# Nanobody variants against a bacterial acyl-CoA thioesterase

The site on this bacterial acyl-CoA thioesterase posed a problem of mixed chemistry. Its strands carried aliphatic side chains close to charged residues and polar backbone groups, with a helix and the N-terminus alongside. A binder had to cover the greasy surface without leaving buried polar groups short of partners.

Target sequence: MQHLYPVTIRETHIDSLGHVNNAVYLTLFEEARWEWITAGGYGLEQIRQYKQSPVILDVTAKFLREVHLREEVVIESRLISYEGKIAKLEQDMLRTDADGGKTVCCAAVFTMGFFDLEARKLIAPTPRWKRALGLPE

Starting nanobody: QLQLVESGGGLVQAGGSMRLSCAASRNVAGLQMGWHRQAPGKQRELVAKIIRSFAFYADSVKGRFTISRDNTKNTVYLQMNSLKVEDTAVYYCAAYDFKTRERYWGQGTQVTVSS

A model of the two together, with the target as the first chain:
Amino acid sequence: MQHLYPVTIRETHIDSLGHVNNAVYLTLFEEARWEWITAGGYGLEQIRQYKQSPVILDVTAKFLREVHLREEVVIESRLISYEGKIAKLEQDMLRTDADGGKTVCCAAVFTMGFFDLEARKLIAPTPRWKRALGLPE
Amino acid sequence: QLQLVESGGGLVQAGGSMRLSCAASRNVAGLQMGWHRQAPGKQRELVAKIIRSFAFYADSVKGRFTISRDNTKNTVYLQMNSLKVEDTAVYYCAAYDFKTRERYWGQGTQVTVSS
């Protein structure tokens, strides 16, 4: 099941041409991931408590449509796969079209691991981490 | 606290239409609103949800159901068209508050689709 994060585009998000800077899409995607995992019970508090943290290993992003100042968009985040120690996530920034449809303005696929801060290595997802992502334990 | 009260359920023949309403006790404009359903012996499942003007649907109802909201009345609607016997369930209104991460449920309304 997906997580939805509403965003309003503001002056700090746009460049001198009125477009969202490419790096800002990644920042907004990160905000959405923090809200997602916090809502699932594995936010900063749990990371500090258990010393185990998600980490982003790479990203591929496609910048498909312009978004504009004061535009209201939604970031949809979902888990594509979790195989061994490696997860793939998809995050899309969506606009509502005039006819009620949705347009993908920016799409990204992230590769994510789960890192044990004390052992300093990637580990398999724990039951608590699986639960936060909506996976069967 | 937020109270949600569903109405509009009942008996309808297959192929028919029905509109469910969910009245909220306070302003819900900033919340994610949705409808879930639970058929006998089944787990509760998402049917539709709406945040601002963005609507999302389960695959089983896409193209047949429409979620909408009227923020001046603090009401969320589910228009159900082309109903099937498989749509028979108790339908629950739900709200999610992004600031508090609290979820709220109504008591549910029965929808029965006869063939």

All structures and changes in binding described here were computed, and none was measured. Residues are numbered sequentially along each chain, with no antibody numbering scheme. Each round made one replacement in the baseline, the best design up to that point.

## 1. I51V

I51, in the binder's CDR2, rested against target L4 and P6. The predicted verdict on I51V was strongly stabilizing for binding, and the variant became the baseline.

Valine kept both contacts. Binder R52 gained a hydrogen bond to the target's V73 backbone and contact with V74, and binder Y96 gained a hydrogen bond to target E35, while the binder's A55 backbone lost its bond to target K102. Removing a methyl group may have let the surrounding residues settle closer.

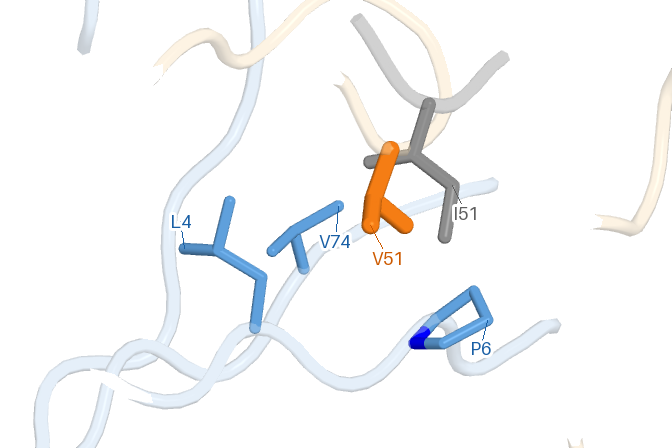
Binder I51V beside target L4, P6 and V74, with the old side chain gray, the new one orange and target residues blue. In every panel, a dashed line is a polar contact in that particular model; the text counts only contacts that most of the models share.

## 2. Y96R

Y96, in the binder's CDR3, lay against target E35 on the helix and hydrogen-bonded to it. With arginine swapped in, the nanobody ended up a far weaker binder in the prediction, so tyrosine stayed.

The variant could not be placed reliably on the target. Although arginine complements glutamate in charge, it probably could not stand in for a rigid ring holding a hydroxyl in position.

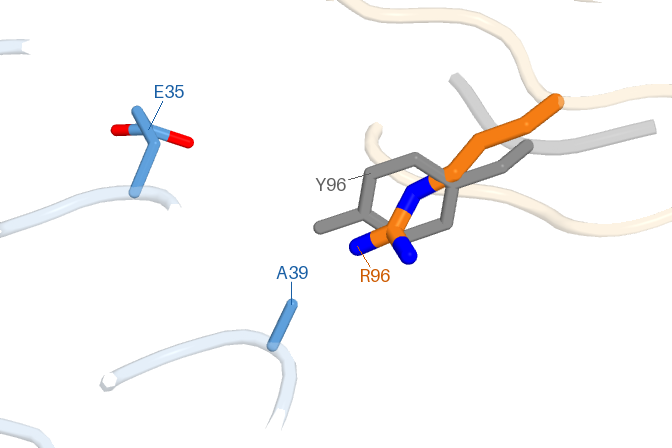
Binder Y96R with target E35 and A39.

## 3. R101Y

Further along CDR3, binder R101 leaned on target T38. According to the model, R101Y likely diminished binding by a wide margin, and it was dropped.

No dependable complex emerged, so contacts could not explain the result. One possibility is that a stiff aromatic ring fitted poorly beside the helix, where a flexible chain could adapt.

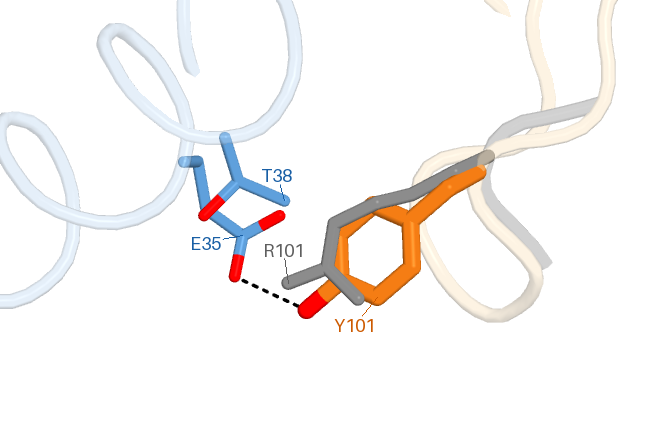
Binder R101Y with target E35 and T38.

## 4. Y96H

Histidine replaced binder Y96, the CDR3 hydrogen-bond partner of target E35. Following this replacement, the target was expected to be bound far worse than by the baseline, which was retained.

H96 made no consistent contact with the target, and binder F98 also lost touch with E35. The shorter ring probably could not span the distance that tyrosine covered.

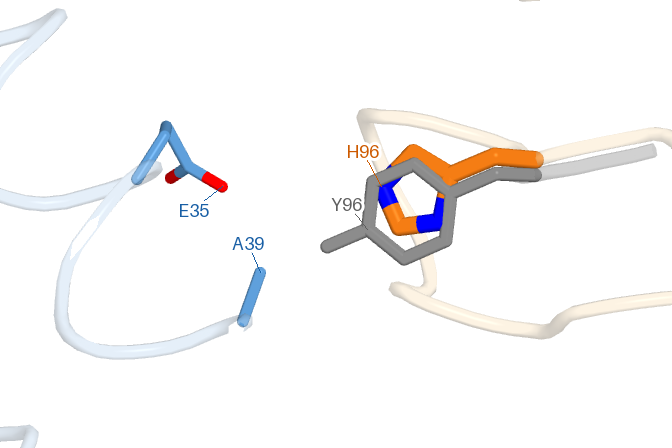
Binder Y96H with target E35 and A39.

## 5. F98V

The ring of binder F98, in CDR3, touched target L4, Y5 and P6 on the strand and E35 on the helix. F98V was computed to be strongly destabilizing for binding and was not kept.

The variant's position on the target was uncertain. Valine is hydrophobic too, but it presumably lacked the reach and broad face needed to bridge strand and helix.

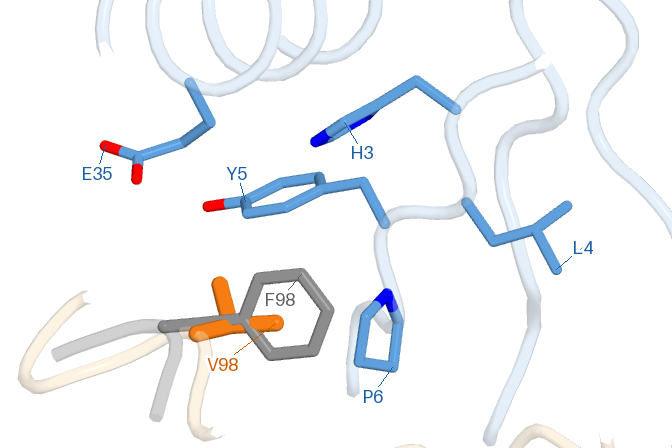
Binder F98V with target H3, L4, Y5, P6 and E35.

## 6. F54G

Binder F54, in CDR2, covered target V74, L94, R95, T96 and K102. Swapping in glycine left a much weaker predicted binder, and the baseline stood.

The model gave no trustworthy binding arrangement. Removing the side chain probably uncovered the hydrophobic patch around target V74 and L94, and glycine may also have loosened the loop.

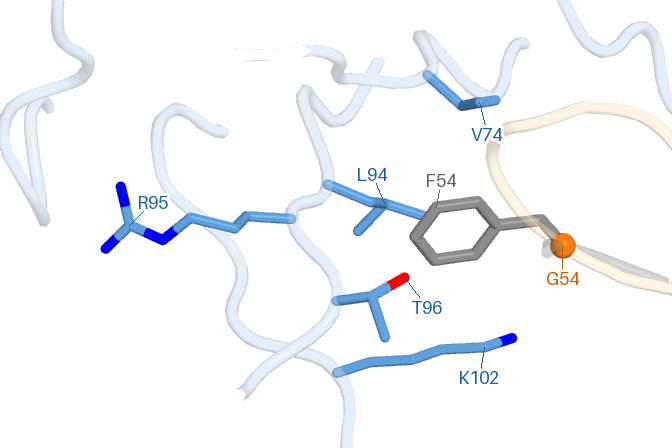
Binder F54G, laid onto the earlier design's pose, with target V74, L94, R95, T96 and K102.

## 7. K49H

Binder K49, at the start of CDR2, donated a hydrogen bond to the backbone of target Q2. The model indicated that K49H likely diminished binding greatly, so lysine remained.

Histidine lost that bond and only grazed target L4. Target E35 also lost its hydrogen bond from binder Y96 and its contact with binder F98. A short ring apparently could not reach the backbone as lysine's amine had, and the disturbance seemed to extend to CDR3.

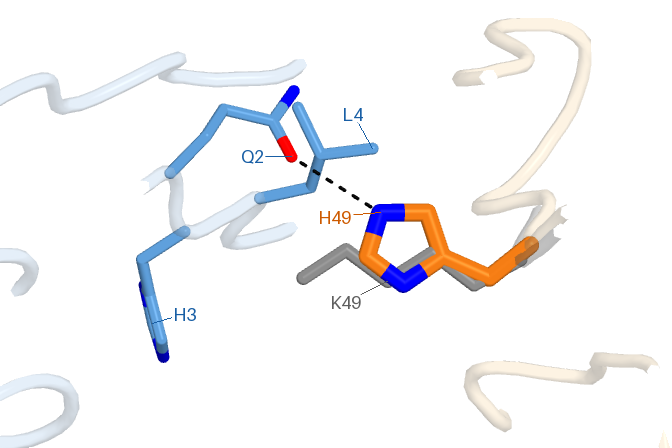
Binder K49H with target Q2, H3 and L4.

## 8. V51F

Binder V51 sat against target L4 and P6. Following its replacement by phenylalanine, the target was predicted to be held far less well, and valine was retained.

The ring kept those contacts and added target V74. Next door, however, binder R52 lost its contact with target P6 and its hydrogen bonds to the V7 backbone and T8. The extra bulk probably wedged the arginine away from the strand.

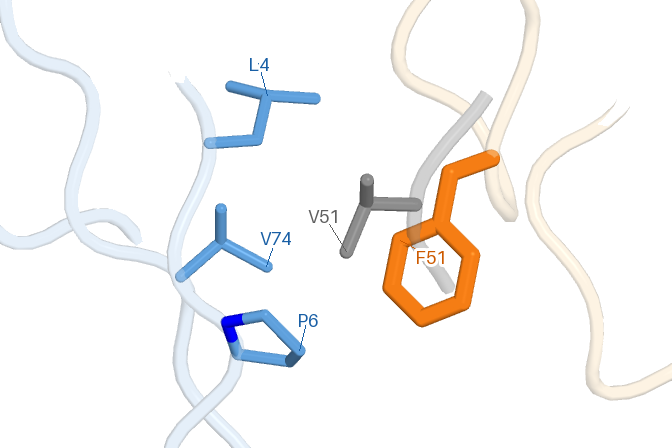
Binder V51F with target L4, P6 and V74.

## 9. F54I

Isoleucine replaced binder F54, which spread across target V74, L94, R95, T96 and K102. The computed verdict was stabilizing for binding, and F54I joined I51V in the baseline.

I54 still met target V74, L94 and K102 but gave up R95 and T96, while binder V51 gained contact with V74. A compact branched chain may have fitted this aliphatic patch more snugly than a ring, while supplying the cover that glycine lacked.

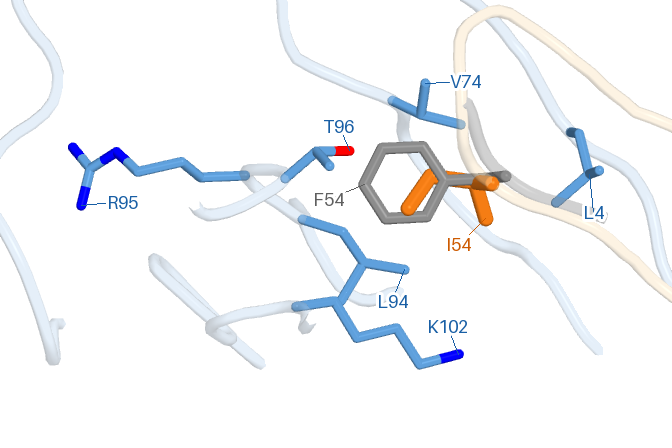
Binder F54I with target L4, V74, L94, R95, T96 and K102.

## 10. V51I

Binder V51 now touched target L4, P6 and V74. With isoleucine swapped back in, the design ended up a far weaker binder by prediction, and V51 stayed.

No reliable placement was found, leaving no contacts to interpret. The result agreed with round 1 and suggested that the smaller residue at binder position 54 had not made room for extra bulk at 51.

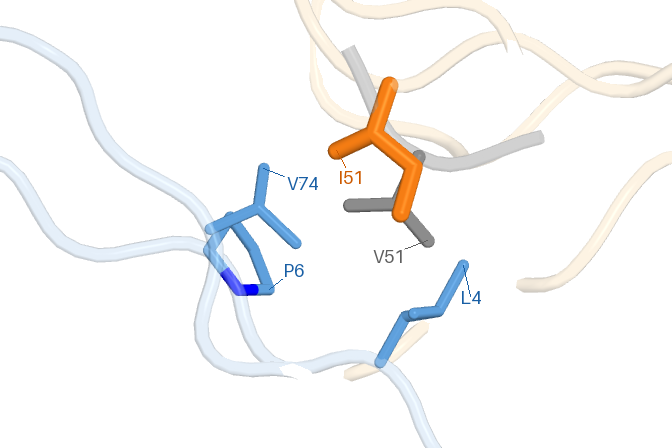
Binder V51I with target L4, P6 and V74.

## 11. R52L

Binder R52, in CDR2, lay along target P6, E72 and V74, hydrogen-bonding to T8 and the backbones of V7 and V73. Going by the model, R52L likely reduced binding sharply, and it was set aside.

Leucine still touched P6, E72 and V74, and the binder's A55 backbone regained its bond to target K102. The arginine's hydrogen bonds were gone, however, which suggested that its value lay largely in the polar tip linking the target's strands.

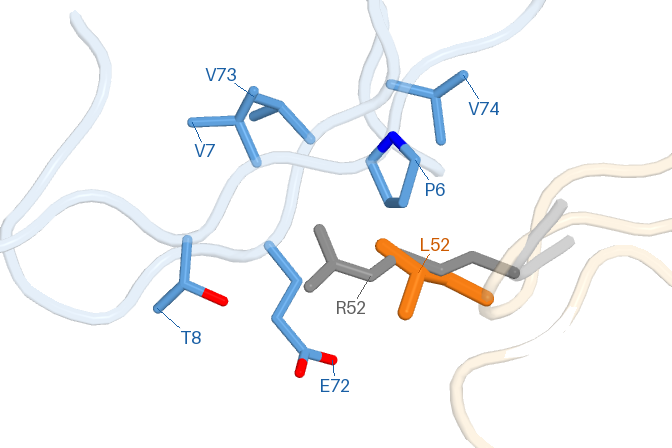
Binder R52L with target P6, V7, T8, E72, V73 and V74.

## 12. F56A

Binder F56, in CDR2, rested on target Q2. Following F56A, the target was expected to be bound better than by the baseline, and the replacement was carried forward.

Alanine contacted target M1, as did binder K49 and framework residue L46, both newly. Removing the ring may have opened space for the target's N-terminal methionine to lie against the binder.

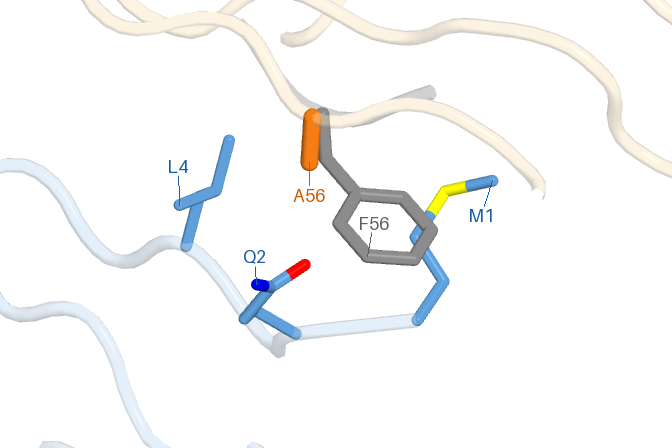
Binder F56A with target M1, Q2 and L4.

## 13. A58E

Binder A58, in CDR2, only brushed target M1. The predicted verdict on A58E was roughly neutral for binding, so the baseline kept alanine.

Glutamate made the same glancing contact. At this edge of the interface its charge could probably remain in water, with little gained or lost.

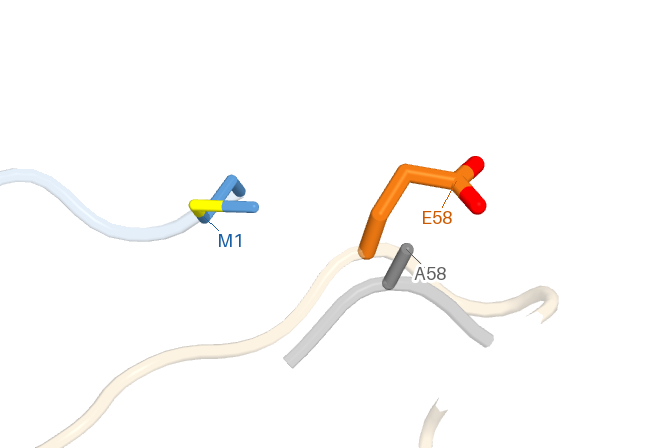
Binder A58E with target M1.

## 14. V51I

In the baseline carrying I54 and A56, binder V51 contacted target L4 and P6. Swapping in isoleucine gave a weaker predicted binder, and valine was kept.

Isoleucine additionally reached target V74, and binder A56 met target L4, but the hydrogen bond from binder Y96 to target E35 disappeared. That bond had arrived with valine in round 1, so added bulk here may have shifted how CDR3 met the helix.

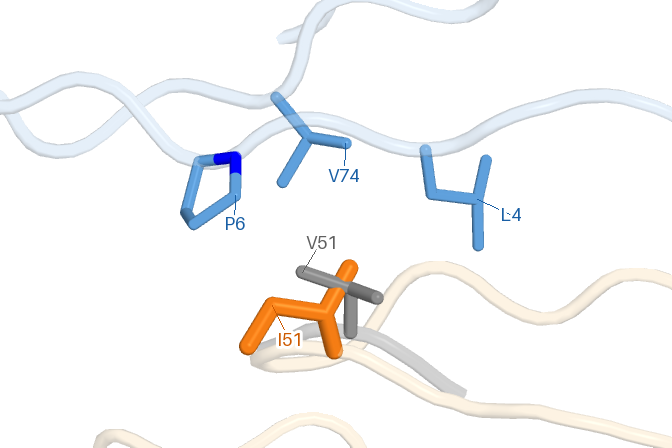
Binder V51I with target L4, P6 and V74.

## 15. K49V

Binder K49 now ran alongside target M1 and L4 while hydrogen-bonding to the Q2 backbone. From what the model showed, K49V likely diminished binding severely, and the baseline was unchanged.

The nanobody adopted a different pose, with valine against target L4 and P6. A short nonpolar side chain could not supply the backbone bond, which may have helped fix the original orientation.

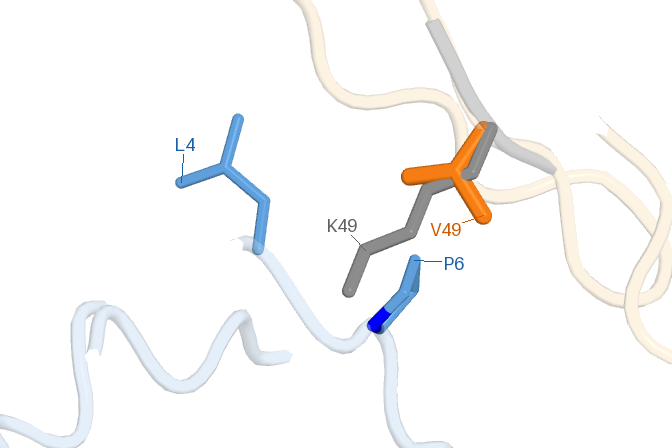
Binder K49V, with the old binder laid onto the new pose, beside target L4 and P6.

## 16. Q32T

Binder Q32, in CDR1, made only faint contact with target L4. Following Q32T, the target was predicted to be bound far worse than by the baseline, so glutamine stayed.

Threonine had no lasting target contact, although binder A56 picked up target Q2 and L4. These small contact changes did not explain so large an effect.

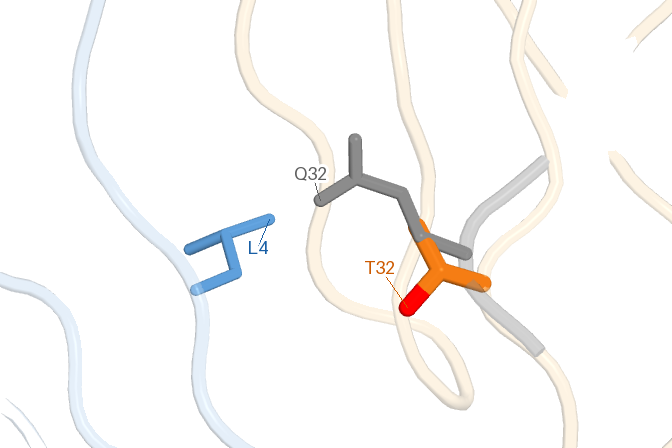
Binder Q32T with target L4.

## 17. R101Q

In this baseline, binder R101 formed a salt bridge with target E35 and lay against T38. R101Q was computed to be about neutral for binding, and arginine was retained.

Glutamine only skimmed E35 and T38, so the salt bridge apparently added little, as is common for ion pairs exposed to water. Together with round 3, this suggested that the position tolerated a flexible polar chain much better than a bulky ring.

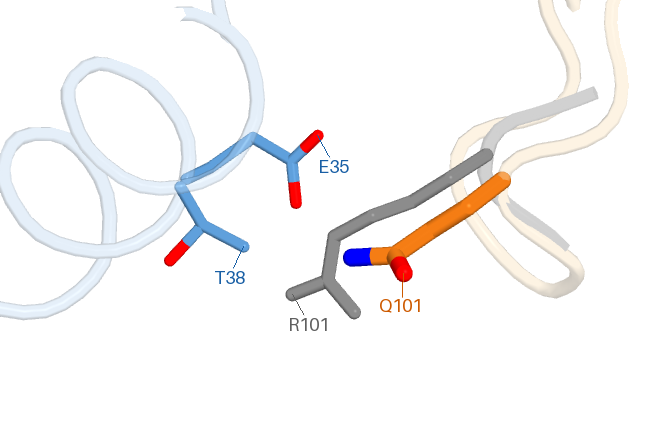
Binder R101Q with target E35 and T38.

## 18. K49L

Leucine replaced binder K49, which touched target M1 and L4 and bonded to the Q2 backbone. With this swap the nanobody ended up a weaker binder in the model, and lysine was kept.

Leucine met target H3 and L4. New hydrogen bonds joined binder Q32 to the target's L4 backbone and the binder's Y57 backbone to target Q2. Binder A56 traded target M1 for L4, binder S53 left target T96, and binder Y96 lost its bond to target E35. As with histidine and valine, the new contacts seemed unable to make up for lysine's long reach and terminal amine.

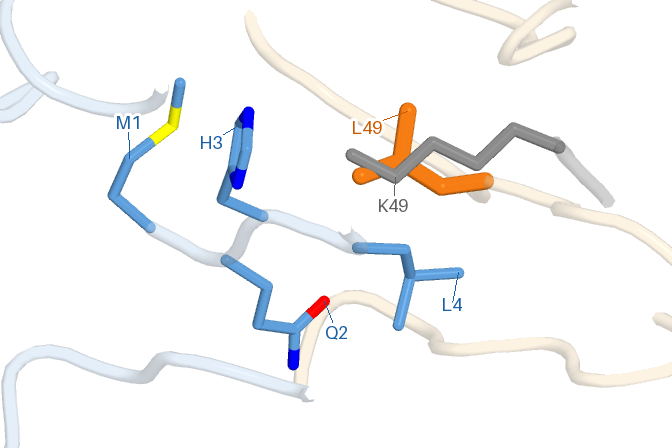
Binder K49L with target M1, Q2, H3 and L4.

## The final design and what the target wants

The best design was the baseline set in round 12, carrying I51V, F54I and F56A. It was predicted to bind far better than the starting nanobody, and its interface was modelled with confidence.

Final sequence: QLQLVESGGGLVQAGGSMRLSCAASRNVAGLQMGWHRQAPGKQRELVAKIVRSIAAYADSVKGRFTISRDNTKNTVYLQMNSLKVEDTAVYYCAAYDFKTRERYWGQGTQVTVSS

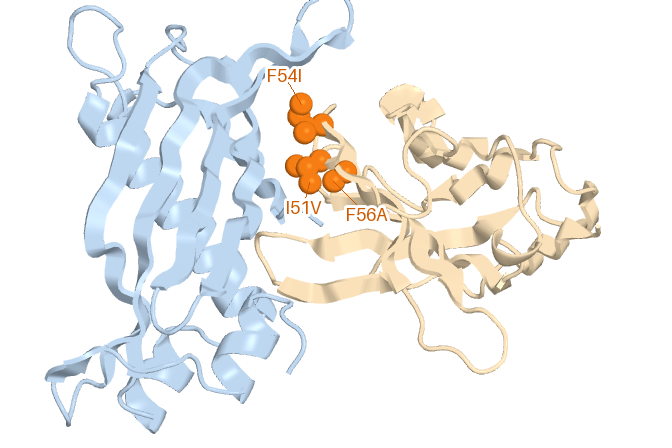
The whole final complex, with the target pale blue, the binder pale orange and the side chains that differ from the start as orange spheres.

The predictions favored compact nonpolar side chains in CDR2: valine at binder position 51 against target L4 and P6, isoleucine at 54 against target L4, V74, L94 and K102, and alanine at 56 beside target M1. Around these they favored long hydrogen-bond donors able to reach the target's backbone, with binder K49 bonding to target Q2 and binder R52 to target V7 and V73, as well as to T8. In CDR3 they favored large aromatics, with binder Y96 bonding to target E35 and binder F98 bridging strand and helix.

The model disfavored isoleucine or phenylalanine at binder position 51, glycine at 54, tyrosine at 101 and every replacement tried at 49, 52, 96 and 98. It also preferred glutamine to threonine at 32, despite little direct contact, while glutamate at 58 and glutamine at 101 were tolerated. Overall, the predictions favored covering the target's hydrophobic strands with no more bulk than the surrounding hydrogen bonds could accommodate.